The target is a lipocalin-like protein from Flavobacteriaceae.

Target sequence: MKILGLNFFLGLTMAMAIQSCDNDDDGKGQENDITGQWHLYQRFDGDGIDPVDNGKTLTFTEENNFIDSFLPDCQGTFSMDNDTITIDMPCKDEPIQYVFSFEEMNLILVELPSTCDEGCYDIYKKK

Starting nanobody sequence: EVQLVESGGGVVQPGGSLRLSCVASRIDVSKKVMAWYRQTPGNQRDWLATIFVGGFKQYADSVKGRFTVSRDNAKNTVYLQMNSLRPEDTALYYCRDLKNDYWGQGTLVTVSS

Computed backbone of the complex, before any changes:
């Protein structure tokens, strides 16, 4: 009587609790998480993907601060609405807007309004 | 190997509509930036439309308002809905996986009276 009850309880509680933990965060954290440092390393120019030499790094902090490595004295802030990032920088007269998405583990940014008639976009990798 | 297979081309009168399909194998179109192009004889391929992973879409000025790109992730298929077709839309139409530079074989659209 007592032996069967203990083995069943041990097997039930330990297996289910362990399998519901932790390891699920990796994919989800990267899917919509722009926090961190992103290095511009490729650009689609309307025809093909070309490398970017000495590309800038964009930093998005957990406190909603924004840093462009090419504008080190102009720290800004950002906000997000669905797939759009709006960046306010004190050295710019107007906010900057991007539509963002992820392809594989790369951050894709499309500047709005588009400055390219051929569907151009920038490709960033996580630092 | 990756394959992109376009279909739905044909002969249509001016003002008509067609829907092109691009069925993919061995890639997941829901996780790729996909695009449509067209080519007339003796010319380079012209970009028409792009659909991004999140569903954002861009169009060339020549087709904006007439063409719509979309996808059905369950069928692993990208579509180009073409409305108000004109004789200058006569071309071979291709879909493309932009990052990996995979192309289909094309489907012919002929717009003539």
């Amino acid at each position: 009587m007592k032996i069967l009850g203990l083995n069943f309880f041990l097997g039930l509680t330990m297996a289910m609790a362990i399998q519901s933990c932790d390891n699920d965060d990796d994919g989800k954290g990267q899917e919509n998480d722009i926090t961190g440092q992103w290095h511009l390393y490729q650009r689609f120019d309307g025809d093909g993907i070309d490398p970017v030499d000495n590309g800038k790094t964009l930093t998005f902090t957990e406190e909603n601060n924004f840093i462009d490595s090419f504008l080190p004295d102009c720290q800004g802030t950002f906000s997000m609405d669905n797939d759009t990032i709006t960046i306010d920088m004190p050295c710019k007269d107007e906010p900057i807007q991007y539509v963002f998405s992820f392809e594989e583990m790369n951050l894709i940014l499309v500047e709005l309004p588009s400055t390219c008639d051929e569907g151009c976009y920038d490709i960033y990798k996580k630092k | 190997e990756v394959q992109l297979v376009e279909s739905g081309g044909g002969v249509v009168q001016p003002g008509g509509s067609l829907r092109l399909s691009c069925v993919a194998s061995r890639i997941d179109v829901s996780k790729k930036v996909m695009a449509w192009y067209r080519q007339t004889p003796g010319n380079q391929r012209d970009w028409l439309a792009t659909i991004f992973v999140g569903g954002f879409k861009q169009y060339a000025d020549s087709v904006k308002g007439r063409f719509t790109v979309s996808r059905d992730n369950a069928k692993n298929t990208v579509y180009l809905q073409m409305n108000s077709l004109r004789p200058e839309d006569t071309a071979l139409y291709y879909c493309r996986d932009l990052k990996n530079d995979y192309w289909g074989q094309g489907t012919l659209v002929t717009v003539s009276s």

Every verdict on binding comes from a predicted interface, so structures and outcomes alike are computed, not measured.

## Variant 1

What happens with V33T in the binder's CDR1 loop and F52V and F56Y in CDR2?

Result: Predicted affinity falls sharply, and the starting design remains the current lead. In that design, binder Val33 meets target Glu103 and Tyr121, Phe52 lies against target Ile108, Val110 and Tyr121, and Phe56 covers target Val99 and Val110. Shrinking Phe52 may leave a hydrophobic patch unfilled, but the variant cannot be placed reliably enough to check.

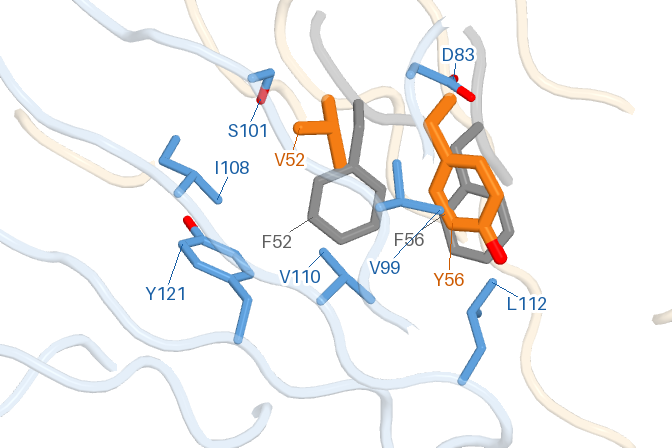
F56Y and F52V near target Val99, Ile108, Val110 and Tyr121, with old side chains gray, new ones orange and target residues blue. Here and below, any dashes link polar atoms that lie close in one sampled model; the discussion ignores those that don't recur across predictions.

## Variant 2

How does one substitution in each CDR fare: K32H, F56L and K99R?

Result: There is a large fall in predicted affinity, with no dependable bound structure. The substitutions put at risk binder Lys32's salt bridge to target Glu104, the aromatic packing of binder Phe56, and binder Lys99's hydrogen bonds to target Tyr41 and Gln42. Their effects cannot be separated.

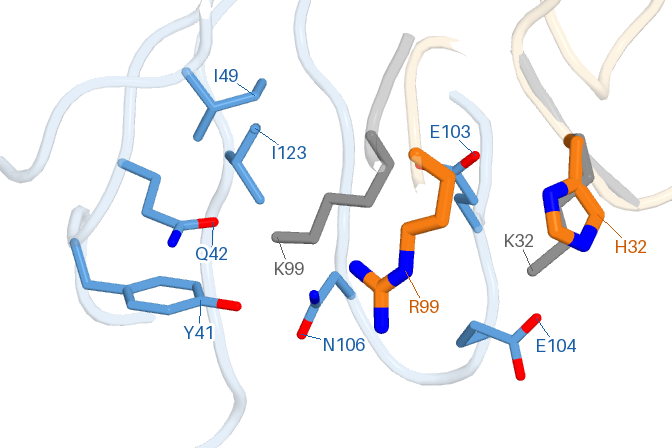
K99R and K32H, overlaid on the earlier pose, near target Tyr41, Gln42 and Glu104.

## Variant 3

What if three CDR1 neighbours change together, through K31Y, K32H and V33M?

Result: Predicted affinity drops steeply, and the binding position is uncertain. Binder Lys31 only grazes the target in the current lead, but Lys32 supplies the salt bridge and Val33 makes a backbone hydrogen bond to target Glu103. Removing two positive charges beside these glutamates could be costly, as could a longer side chain at 33.

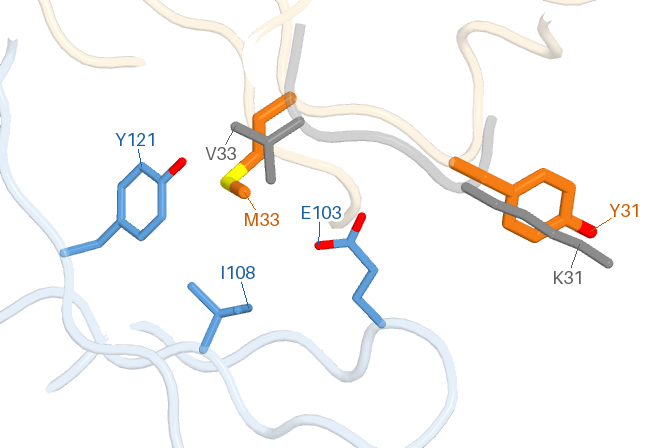
V33M and K31Y beside target Glu103, Ile108 and Tyr121.

## Variant 4

What do G54D and Q58W in CDR2 do alongside L98Y in CDR3?

Result: The variant falls far below the current lead in predicted affinity. Beforehand, binder Gly54 and Gln58 only brush the target, while Leu98 rests against target Phe44. All three replacements are larger, so crowding is plausible, though no trustworthy structure shows it.

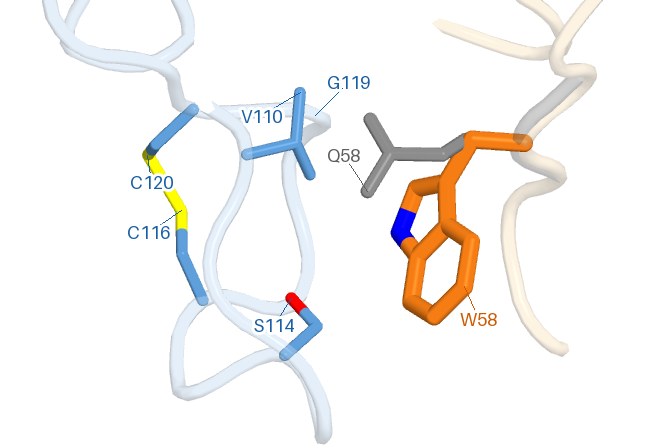
Q58W, overlaid on the earlier pose, near target Val110, Ser114 and Gly119.

## Variant 5

How does the binder respond when V33T and F56Y come with K99L in CDR3?

Result: Predicted affinity rises, and this variant becomes the current lead. Binder Leu99 gives up lysine's hydrogen bonds and nestles among target Ile49, Glu103, Ile108 and Ile123, a largely hydrophobic setting that should suit leucine. Binder Thr33 keeps the backbone hydrogen bond to target Glu103 and adds a second bond, while Tyr56 preserves phenylalanine's contacts. Together, the three substitutions evidently outweigh the loss of binder Arg96's hydrogen bond to target Asp47.

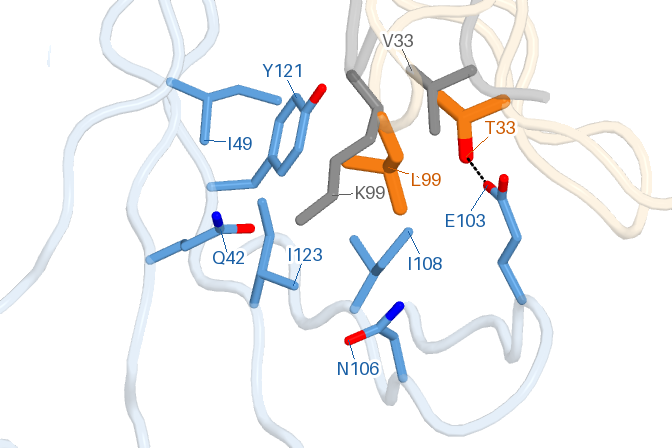
K99L and V33T among target Ile49, Glu103, Ile108 and Ile123.

## Variant 6

What follows from V53P and Y56F in CDR2, plus L99F in CDR3?

Result: Predicted affinity falls a long way. Binder Phe99 lacks leucine's contact with target Ile108, while positions 53 and 56 keep their partners. These small differences do not explain so large a fall, although proline may strain its loop or the ring at 99 may fit poorly.

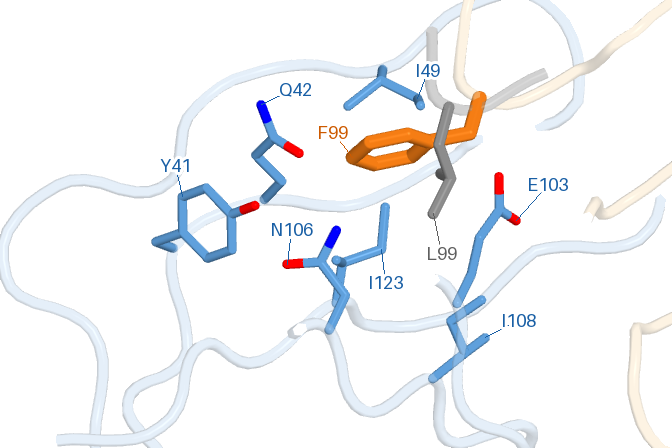
L99F near target Ile49, Ile108 and Ile123.

## Variant 7

What does Q58M in CDR2 do alone?

Result: Predicted affinity falls. Binder Met58 keeps glutamine's contact with target Gly119 and also reaches target Val110. The contacts offer no reason for the decline, and they show that extra hydrophobic contact need not improve a prediction.

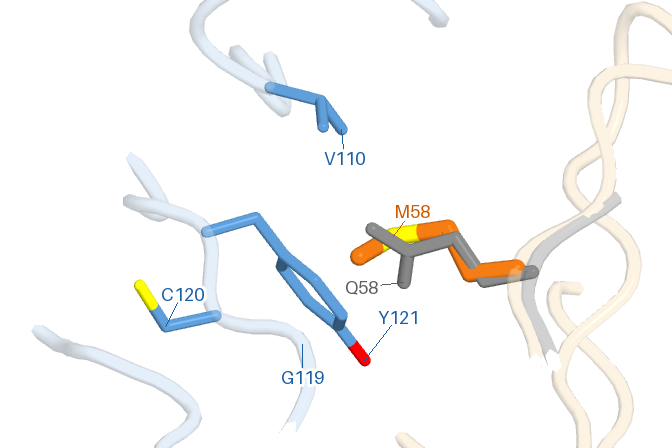
Q58M beside target Val110 and Gly119.

## Variant 8

Where do K32Y, Q58N and L99I, one in each CDR, take the design?

Result: Predicted affinity plunges, and no reliable complex emerges. Tyrosine cannot reproduce binder Lys32's salt bridge to target Glu104, and asparagine has less reach toward target Gly119. Isoleucine branches closer to the backbone than leucine and may sit less well among the target's isoleucines. Any of these could contribute.

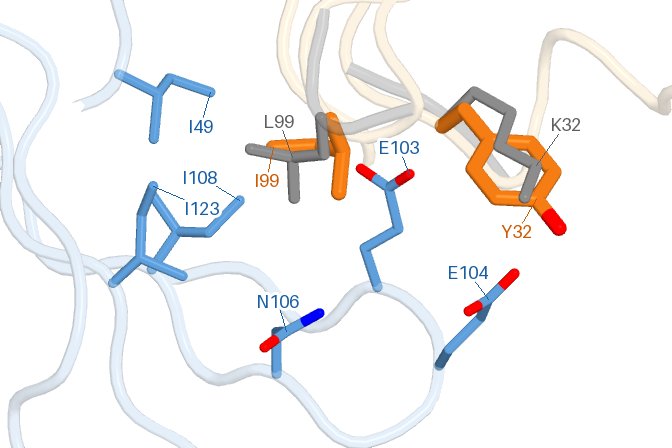
L99I and K32Y, overlaid on the earlier pose, near target Ile49, Glu104 and Ile108.

## Variant 9

What is the effect of shortening one CDR3 side chain with L98V?

Result: Predicted affinity rises, so Val98 joins the current lead. It still meets target Phe44 but no longer reaches target Ile49, and binder Trp47 loses its own contact with Phe44. The gain belongs to this substitution, yet no new contact accounts for it. A smaller residue may simply fit more comfortably.

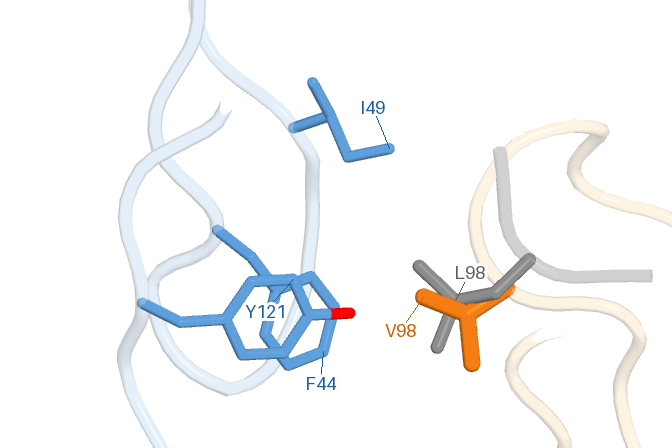
L98V near target Phe44, Ile49 and Tyr121.

## Variant 10

How do K32L and T33S in CDR1 combine with L99I in CDR3?

Result: The combination brings a large fall in predicted affinity. Binder Ser33 retains both hydrogen bonds to target Glu103, but Leu32 exchanges the salt bridge for simple contact with that residue. Binder Ile99 loses target Ile49, Ile108 and Ile123, suggesting that shape matters here as well as hydrophobicity. A new hydrogen bond from binder Asn100 to target Glu104 does not compensate.

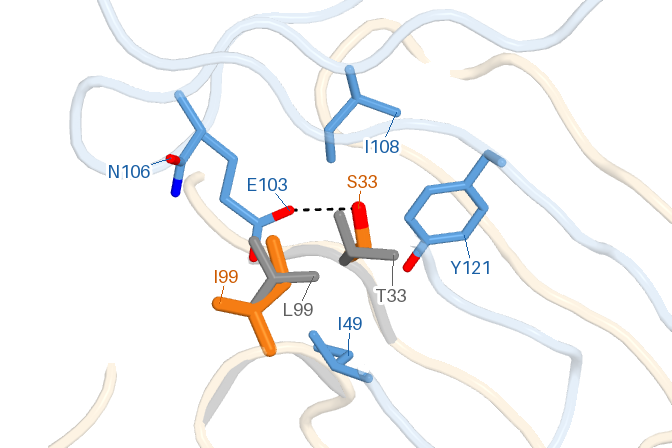
L99I and T33S near target Ile49, Glu103 and Ile108, with the old binder overlaid on the new pose.

## Variant 11

What comes of removing a CDR2 hydroxyl with Y56F?

Result: Predicted affinity holds about level, and the current lead keeps Tyr56. Binder Phe56 touches target Val110 as well as Val99, while binder Gln58 loses contact with target Gly119. Either aromatic ring seems to serve on this patch.

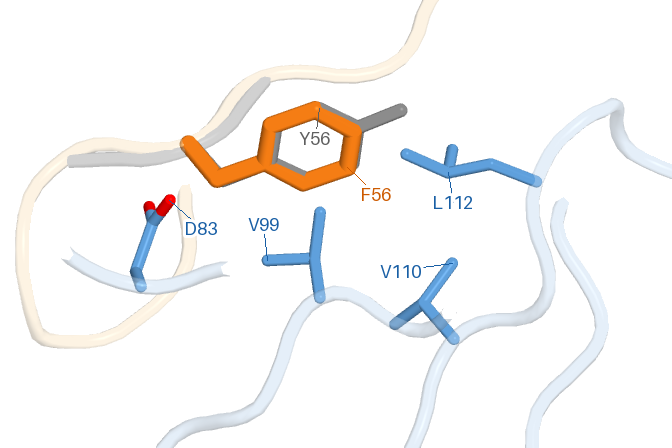
Y56F beside target Val99 and Val110.

## Variant 12

What about V53L in CDR2 with V98Y and N100E in CDR3?

Result: Predicted affinity falls heavily, leaving the binder's placement unresolved. Binder Val53 and Asn100 lie at the fringe of the current lead's interface. Glutamate at 100 may be repelled by target Glu103 and Glu104, and tyrosine at 98 may be too bulky beside target Phe44.

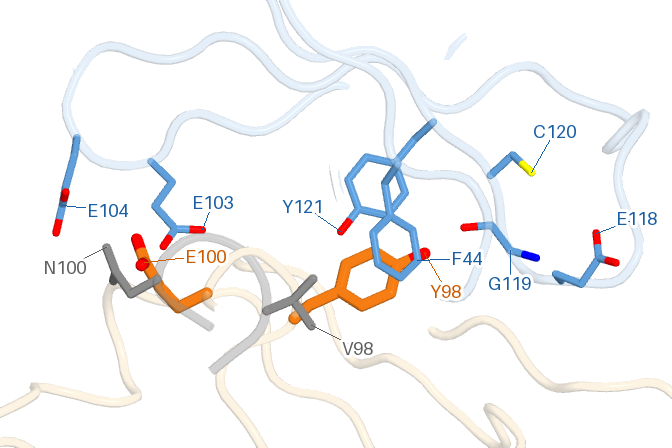
V98Y and N100E, overlaid on the earlier pose, near target Phe44, Glu103 and Glu104.

## Variant 13

How does the design fare with F52E and V53S in CDR2 and R96L in CDR3?

Result: A steep fall in predicted affinity follows, without a credible bound model. Binder Val53 and Arg96 make only light contact in the current lead, whereas Phe52 covers target Ile108, Val110 and Tyr121. Putting a charge on that hydrophobic patch is a likely cause, though it is not tested alone.

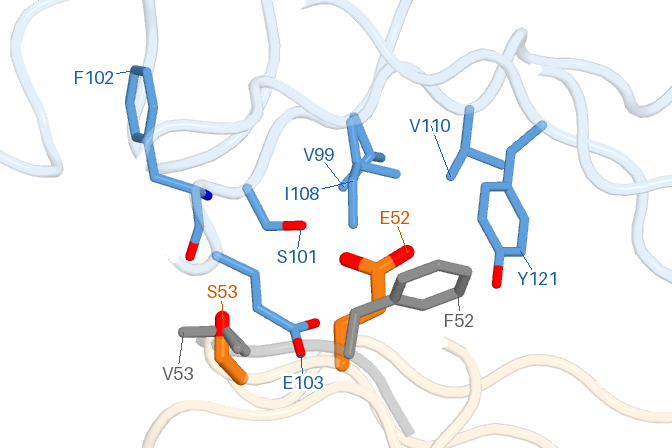
F52E and V53S, overlaid on the earlier pose, near target Ile108, Val110 and Tyr121.

## Variant 14

What do K32R, Q58M and V98N, spread across the three CDRs, produce?

Result: Predicted affinity rises, and all three enter the current lead. Binder Asn98 stays against target Phe44 and adds a hydrogen bond to target Tyr121. Binder Arg32 loses the salt bridge, Met58 still meets target Gly119, and Leu99 loses target Ile108. In the binder's framework, Trp47 gains packing and Asp61 a backbone hydrogen bond, both with target Asp117. Since Q58M alone lowers predicted affinity in an earlier design, its companions may offset it or change its effect.

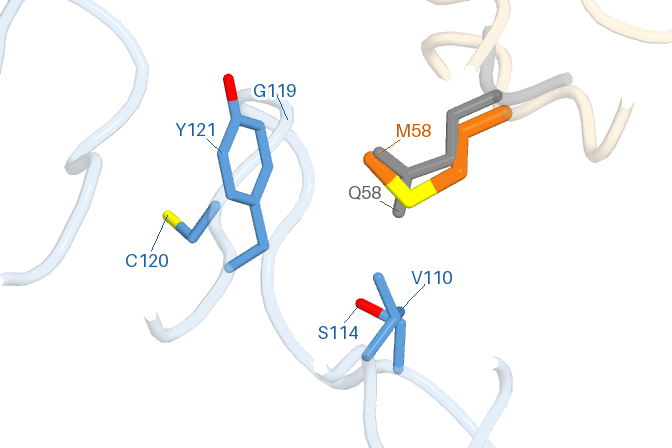
Q58M near target Val110, Gly119 and Tyr121.

## Variant 15

What happens when R32K in CDR1 accompanies N98F and N100Y in CDR3?

Result: Predicted affinity falls. Binder Lys32 regains its salt bridge to target Glu104, Phe98 leaves target Phe44 for Ile108 and Tyr121, and Tyr100 merely skims target Ile49. The binder shifts, and its framework Tyr37 loses a hydrogen bond to the backbone of target Gly46. Accommodating the new rings may cost more than their contacts return.

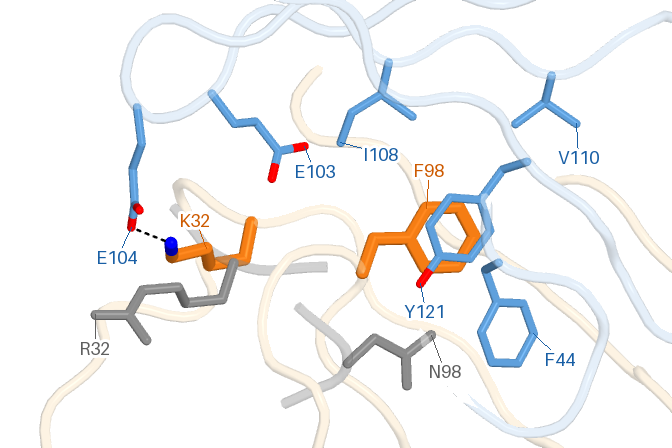
N98F and R32K near target Phe44, Glu104, Ile108 and Tyr121.

## Variant 16

How do K31H and T33Y in CDR1 play out with R96L in CDR3?

Result: Predicted affinity sinks far, and the new contacts cannot be established. Tyrosine may be too large to preserve binder Thr33's hydrogen bonds to target Glu103. Leucine's side chain cannot replace the bond that binder Arg96 makes to target Asp47's backbone in the current lead. Binder Lys31 has little contact to lose.

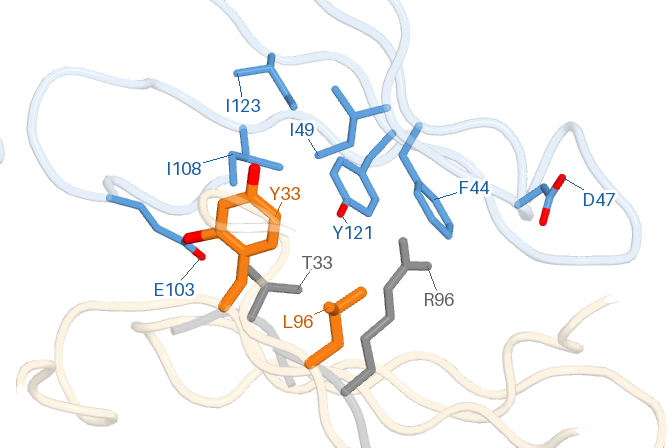
T33Y and R96L near target Phe44, Asp47 and Glu103.

## Variant 17

What is the effect of R32H in CDR1 with V53H and Y56M in CDR2?

Result: The fall in predicted affinity is large, and no convincing complex forms in the model. Binder Arg32 and Val53 touch the target lightly in the current lead, while Tyr56 rests on target Val99. Losing that ring, or the positive charge near the target's glutamates, may matter, but the cause remains open.

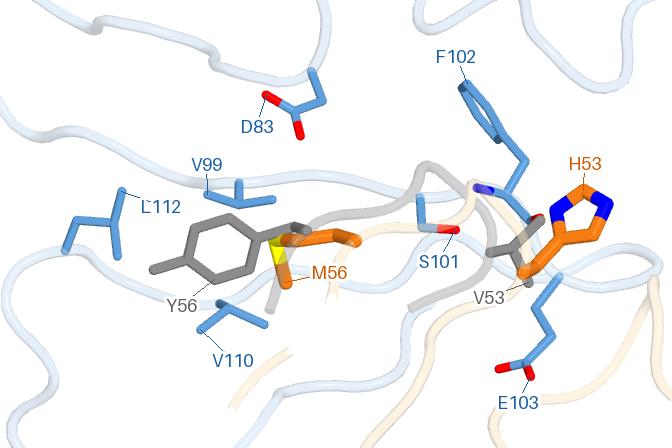
Y56M and V53H near target Val99, Ser101 and Phe102.

## What the predictions favor

The best design is variant 14, whose predicted affinity is far above that of the start. It carries K32R, V33T, F56Y, Q58M, L98N and K99L.

Final sequence: EVQLVESGGGVVQPGGSLRLSCVASRIDVSKRTMAWYRQTPGNQRDWLATIFVGGYKMYADSVKGRFTVSRDNAKNTVYLQMNSLRPEDTALYYCRDNLNDYWGQGTLVTVSS

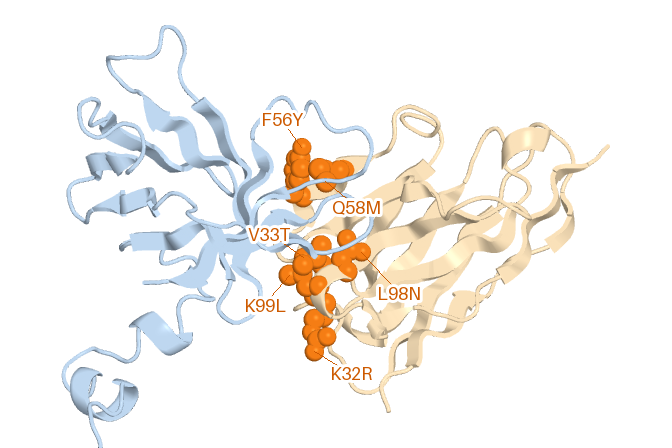
The final complex, with the target pale blue, the binder pale orange and side chains that differ from the start as orange spheres.

The predictions favor well-fitted hydrophobic side chains on the target's strands: binder Phe52 over target Ile108, Val110 and Tyr121, tyrosine or phenylalanine at 56 against target Val99, and leucine at 99 beside target Ile49. Compact residues suit binder positions 33 and 98, with threonine bonding to target Glu103 and valine or asparagine against target Phe44. Every lead has a positive residue at 32, although the salt bridge itself is dispensable. Binder Tyr37, Trp47, Met58, Asp61 and Arg96 complete the interface along the target's loops.

The predictions argue against aromatic residues at binder positions 33 and 98, a small or charged residue at 52, an uncharged one at 32, isoleucine or phenylalanine at 99, and added negative charge near target Glu103 and Glu104. These cautions all come from combined substitutions, so each is an inference about what this surface prefers.